An arginine on one of the target's helices, set among alanines and a leucine, was the most distinctive residue of the site. The target was a PA2169 family four-helix-bundle protein from Verrucomicrobiaceae, and the binder was an 86-residue minibinder. Nothing was measured: the structures were predicted, and every effect on binding was computed from their interfaces.

Target sequence: MATTSPTSDAAQLQEVLTRYVDSRDGYLQASKLVPQEALARNFASIAERRDLIAAKMANLIEDQGFRPDEDGSPEASVHRWWLRVRDKMTDQEADAILAECVRGETELVRTLNAALDKPELLPEHRQLIEDMIAEVTLAVRAFDSAIGDLEPERPSA

Starting binder sequence: SDAELLRIYILAYLKLDAQFGAEYARELKDDFNTLLDLYDLAKKTDSSEKRKEYLEEFLEKFVEVAEKINDPEADEIAEELKEEVS

Co-folded model of the target and the binder:
Amino acid sequence: MATTSPTSDAAQLQEVLTRYVDSRDGYLQASKLVPQEALARNFASIAERRDLIAAKMANLIEDQGFRPDEDGSPEASVHRWWLRVRDKMTDQEADAILAECVRGETELVRTLNAALDKPELLPEHRQLIEDMIAEVTLAVRAFDSAIGDLEPERPSA
Amino acid sequence: SDAELLRIYILAYLKLDAQFGAEYARELKDDFNTLLDLYDLAKKTDSSEKRKEYLEEFLEKFVEVAEKINDPEADEIAEELKEEVS
């Protein structure tokens, strides 16, 4: 008898993998748009980190005997996200980008928590996802705190 | 100005977080949250004197966190913050 679909554990790792690839791509795009050099470097570093975690998720799926899909969501979905940012851009471009990062990271946290709700998730994978939630939650908090504070004072006339 | 001071502090946080946040998120979670607590208090207060006090506490904690990380790049970020706000 052939085996059925991937285990619930592997399916959750795949959903997380897909969202991390999307996050990586989004932060790479954000790093190109934000005018503050320090913030651009922060976003690029986050993208690197998301890529490393995505690779870890892929390895865990392979270790279970399944082939991970490492492509992320269709390109149109990621592109549609950044069209929303572009449409909202005003003289306060950093704040608009940070607000979209907060929204996207909040959705990522929701995905990670949904994975934790699955009883079939292996204990070591549960711990990994909990650590990932801690990281993303701190990033959300930092970006939320920074909204309104990254614009330099305008020069006088 | 107070706005430029807040900007300097949050950018320093973001630099440290970008390089070390994920690696130390579990171990130093309370320390990172304390830094953001102090920043948020400094941002919220109407008192320039209280704001300065919170940011001085932030700087002391920031240096302490960099020492716990124990990496030359973390020390460099902390020294840059000290120089910018001195």

In the starting model, that arginine, target R141, formed salt bridges with D37 and D40 of binder helix 2, hydrogen-bonded to binder N33 and lay against binder L36. Binder Y39 and K43 engaged target S145 and D149. Binder helix 1 ran from target L150 past A146 and A142 to E135, and the loop after it paired binder R26 with target D131. All mutations were in the binder, and each mutant was compared with the baseline, the best design up to that point.

Y13G/A18M/A22K was strongly disfavored by the calculation. In the baseline these helix 1 residues all met the target: Y13 at A142, A18 at N42 and S45, and A22 at R49 and E135. The mutant could not be placed reliably on the target. Removing a ring and enlarging two closely fitted alanines could each have been disruptive, but their effects were not separated.

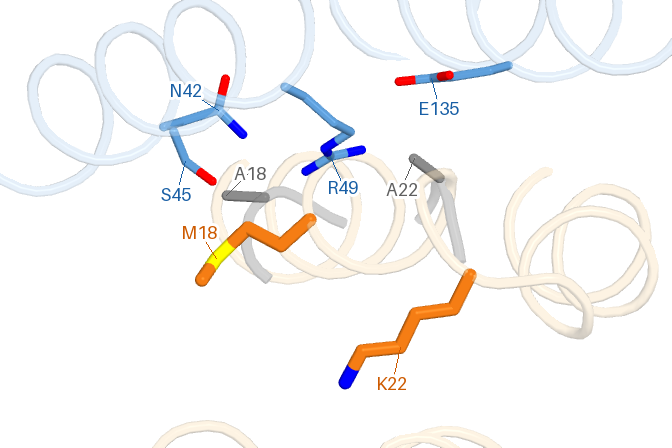
A18M and A22K near target N42, S45, R49 and E135, with the mutant laid onto the baseline pose (old side chains gray, new ones orange, target residues blue). In every panel, a dashed line is a polar contact in that particular model; some don't hold up in repeat predictions, and the text doesn't count them.

L14N ranked far worse than the baseline. Binder L14, in helix 1, had hydrogen-bonded through its backbone to target N42, whereas the asparagine only grazed that residue. A shorter, polar side chain with a lower helix propensity may have seated this stretch of helix less well.

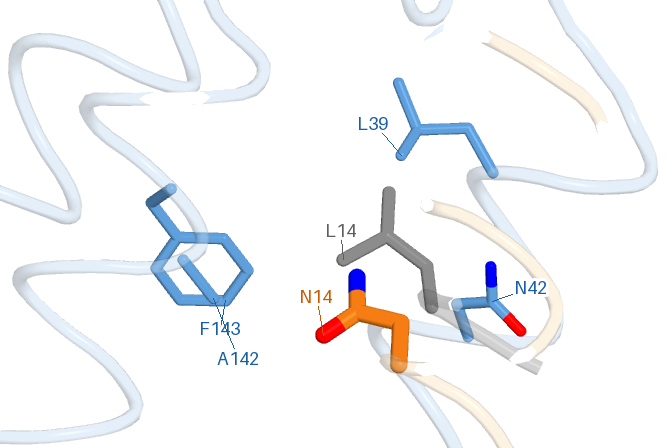
L14N with target L39, N42, A142 and F143.

L14P gave a large predicted loss. The backbone bond to target N42 could not be assessed, because the model found no dependable arrangement of the two chains. Proline lacks the amide hydrogen that a helix uses for its internal bonding, so distortion of helix 1 was a plausible cause.

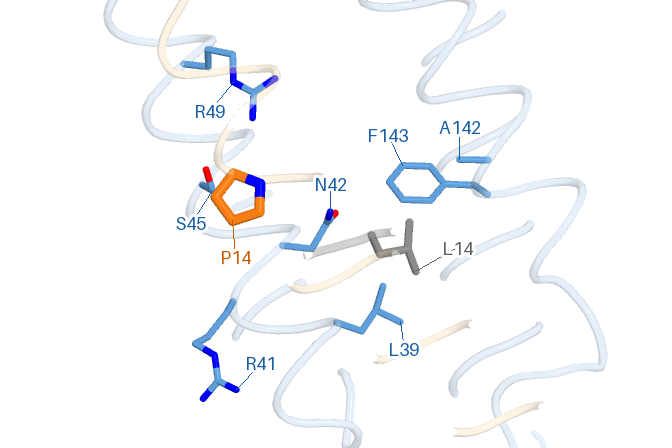
L14P, superimposed on the baseline pose, with target L39, N42, S45, A142 and F143.

S1T/I10K/L11F was far inferior by the score. Binder S1, at the N-terminus, had only brushed target E153, while I10 and L11 of helix 1 had rested on target A146 and L150, respectively. The mutant's position on the target was uncertain. A lysine facing a nonpolar alanine was one likely liability, although no mutation was tested alone.

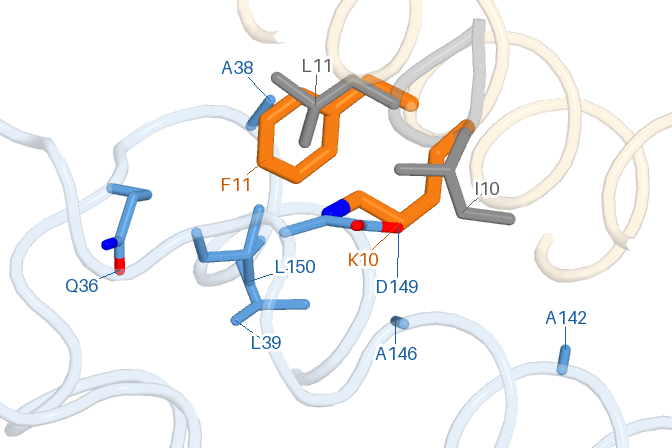
I10K and L11F with target A38, L39, A142, A146 and L150.

Q19E/T45I/E76K was predicted to bind better and became the baseline. Binder Q19, in helix 1, had made no lasting contact with the target. The glutamate formed a salt bridge and a backbone hydrogen bond with target R49 and also hydrogen-bonded to target S45, while binder L14 settled against target A142. Binder positions 45, in a loop, and 76, in helix 4, had no consistent target partner before or after. The new charge pair was therefore the most plausible explanation, but Q19E was not isolated from its companions.

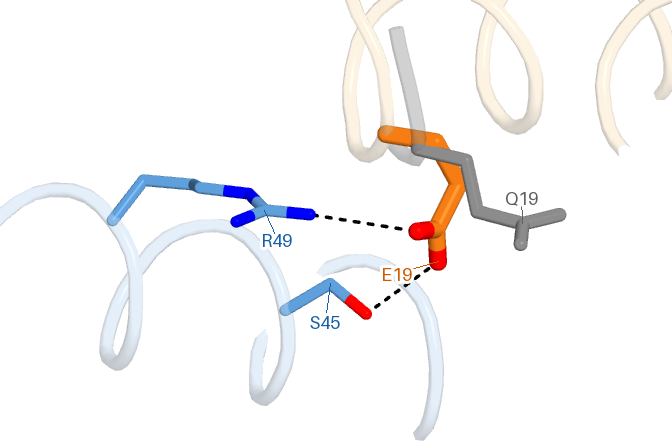
Q19E with target S45 and R49.

L14E was heavily disfavored relative to this baseline. Binder L14 now lay against target A142 and F143, and the glutamate exchanged those contacts for a hydrogen bond to target N42. That bond apparently did not repay the lost nonpolar packing or the cost of bringing a charge near a hydrophobic surface.

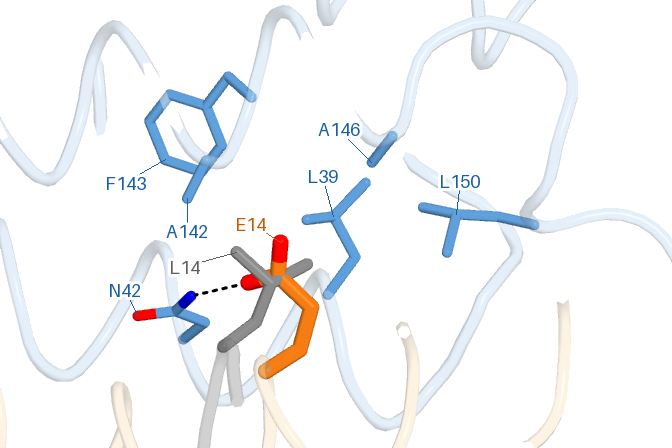
L14E with target L39, N42, A142, F143 and A146.

Y13F produced a predicted gain and was carried forward. The helix 1 tyrosine had contacted target A142; the phenylalanine kept that contact and reached target L138, which binder A25 now also touched. The two side chains differ only by a hydroxyl, suggesting that a wholly nonpolar ring was a better match for this leucine and alanine surface.

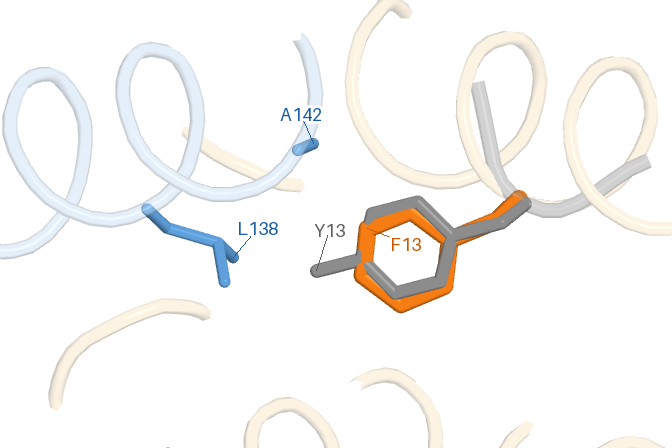
Y13F with target L138 and A142.

R26G ranked worse and was not kept. From the loop after helix 1, binder R26 had stretched across target E130, D131 and A134, forming salt bridges with the acidic pair. Glycine left only a marginal contact with target A134, and binder A18 lost its packing against target I46. Removal of a positive side chain from an acidic patch probably contributed.

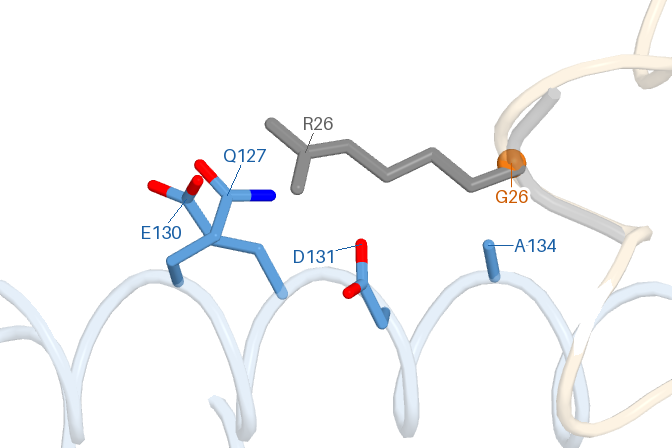
R26G with target Q127, E130, D131 and A134.

D40H was predicted to bind much worse. Binder D40, in helix 2, had made a salt bridge with target R141 and a hydrogen bond with target S145, whereas histidine made neither and scarcely reached the serine. Binder R26 picked up target Q127, but binder A18 parted from target N42, and binder A25 from target E135 and L138. A bulkier, mostly neutral ring presumably could not replace a carboxylate beside the arginine.

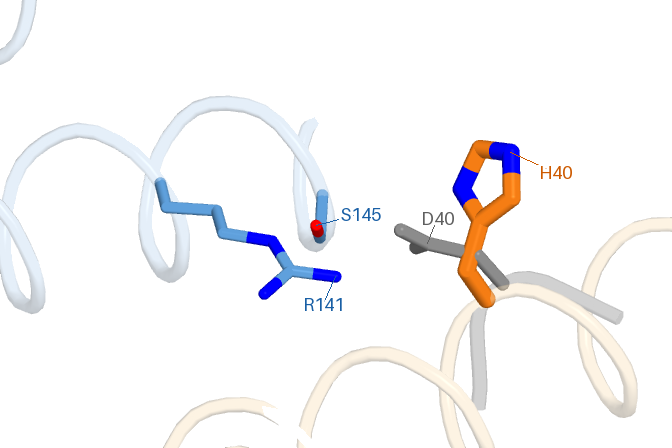
D40H with target R141 and S145.

K15L led to a large predicted loss. Binder K15, in helix 1, had made only glancing contact with target N42, and the leucine packed against target R41. Elsewhere, binder A18, A25 and R26 lost contact with target I46, L138 and A134, respectively. The local contacts did not explain the result, though the distant losses suggested a shift in how the helix sat.

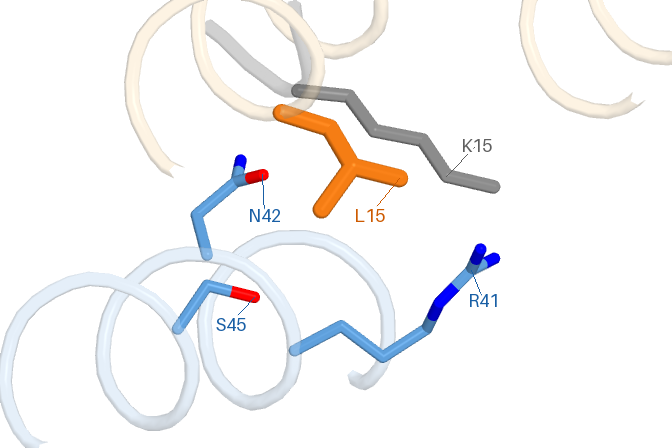
K15L with target R41, N42 and S45.

L14H/D17W/F32V ranked far worse. In helix 1, histidine kept the leucine's contacts with target A142 and F143, and in helix 2, valine kept the phenylalanine's contact with target L138. Binder D17, also in helix 1, had hardly reached target L138 and A139; tryptophan covered these and target E135, hydrogen-bonding to the backbone of the latter. Binder R26 gained target Q127, but binder F13, A18 and E19 lost their links to target L138, N42 and S45, respectively. The more polar residue at 14, the bulkier one at 17 or the smaller one at 32 could have been responsible.

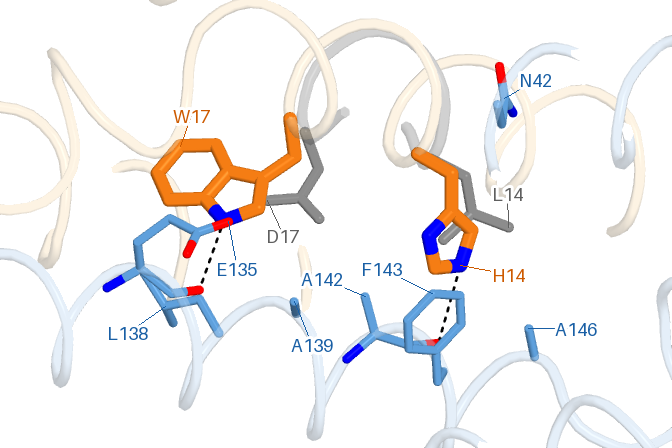
L14H and D17W with target E135, L138, A139, A142 and F143.

R26K was markedly inferior by the score. The lysine retained the loop's salt bridge to target D131 but not the arginine's bridge to target E130 or its packing against target A134, and binder A25 lost target L138. Positive charge alone thus seemed insufficient, perhaps because a broad guanidinium group spans neighboring carboxylates more readily than an amine. The contacts did not explain why lysine fared worse than glycine.

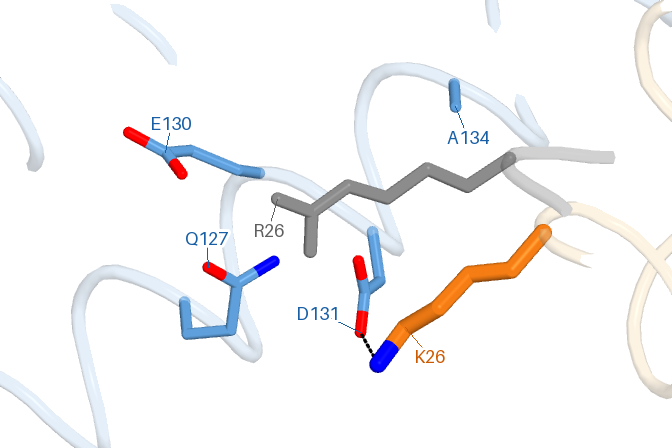
R26K with target Q127, E130, D131 and A134.

L14Q was strongly disfavored by the calculation. Glutamine still touched target F143 but gave up the leucine's contact with target A142. Binder F13 and A25 also came away from target L138, and binder A18 from target N42. Together with the asparagine and glutamate mutants, this suggested that the position needed nonpolar character and that a roughly similar size was not enough.

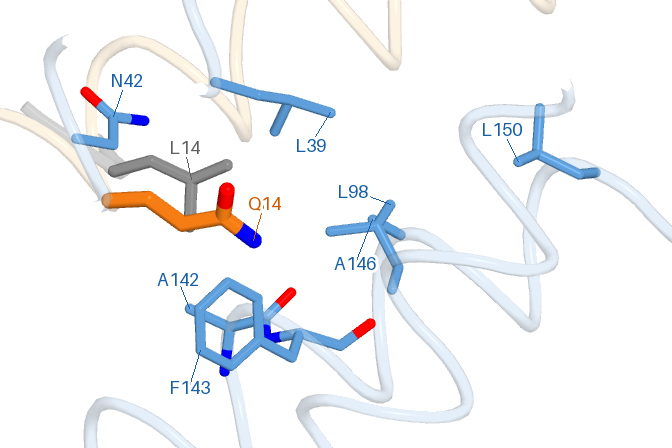
L14Q with target L39, N42, A142, F143 and A146.

D17Y was favored by the calculation and became the baseline. Where the aspartate had only skimmed target L138 and A139, the tyrosine packed against target I46, E135, L138 and A139 and hydrogen-bonded to target R50 and the backbone of target E135. Binder L14 lost target A142, and binder A25 lost target L138. These losses were apparently outweighed by a ring that bridged two target helices while its hydroxyl found polar partners. The earlier triple mutant containing D17W had therefore been a poor guide to aromatic residues at this position.

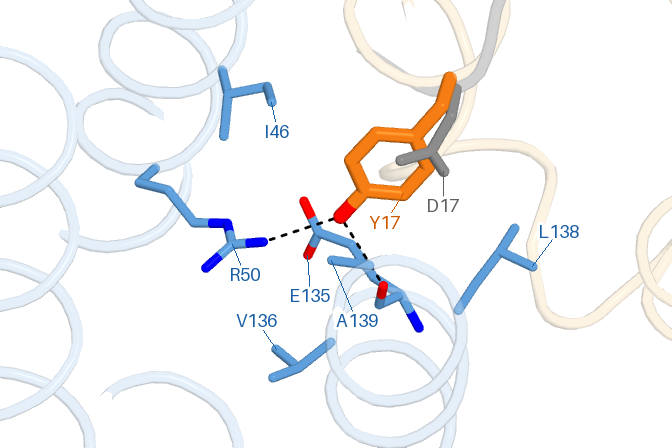
D17Y with target I46, R50, E135, L138 and A139.

A25Y was predicted to bind far worse and was discarded. Binder A25, at the end of helix 1, had sat against target A134 and E135, and the tyrosine kept these contacts while adding target L138. However, binder F13 lost target L138, and binder Y17 lost its packing against target I46 and its hydrogen bond to target R50. The added bulk seemed to displace rings that were already well placed.

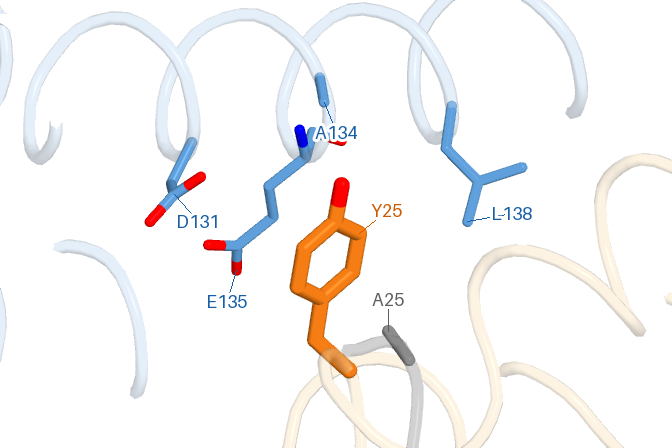
A25Y with target D131, A134, E135 and L138, with the baseline binder laid onto the mutant's pose.

The best design overall was Y13F/D17Y/Q19E/T45I/E76K. It ranked far better than the starting binder, and its interface was predicted with confidence.

Final binder sequence: SDAELLRIYILAFLKLYAEFGAEYARELKDDFNTLLDLYDLAKKIDSSEKRKEYLEEFLEKFVEVAEKINDPEADKIAEELKEEVS

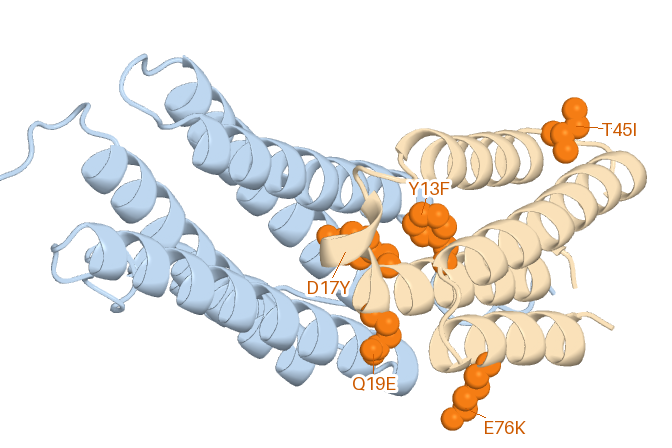
The final complex, with the target pale blue, the binder pale orange and the side chains that differ from the start shown as orange spheres.

Against this target, the predictions favored a nonpolar face on binder helix 1, flanked by complementary charges. That face comprised a phenylalanine at 13 against target L138 and A142, a leucine at 14 against target F143, and a tyrosine at 17 reaching from target L138 and A139 to I46 and R50. Binder I10, L11, F32 and L36 extended the nonpolar contact, although none was varied alone. Among the charged positions, the calculation preferred an aspartate at 40 for target R141 and S145, accompanied by the untested binder N33, D37, Y39 and K43, and an arginine at 26 for target E130 and D131. A glutamate at 19, facing target R49, was favored as part of a triple mutant.

The predictions argued against polar residues or proline at binder position 14, leucine at 15, histidine at 40, and glycine or even lysine at 26. They also favored keeping alanine over a bulky ring at 25, where an added contact came at the expense of those made by binder F13 and Y17.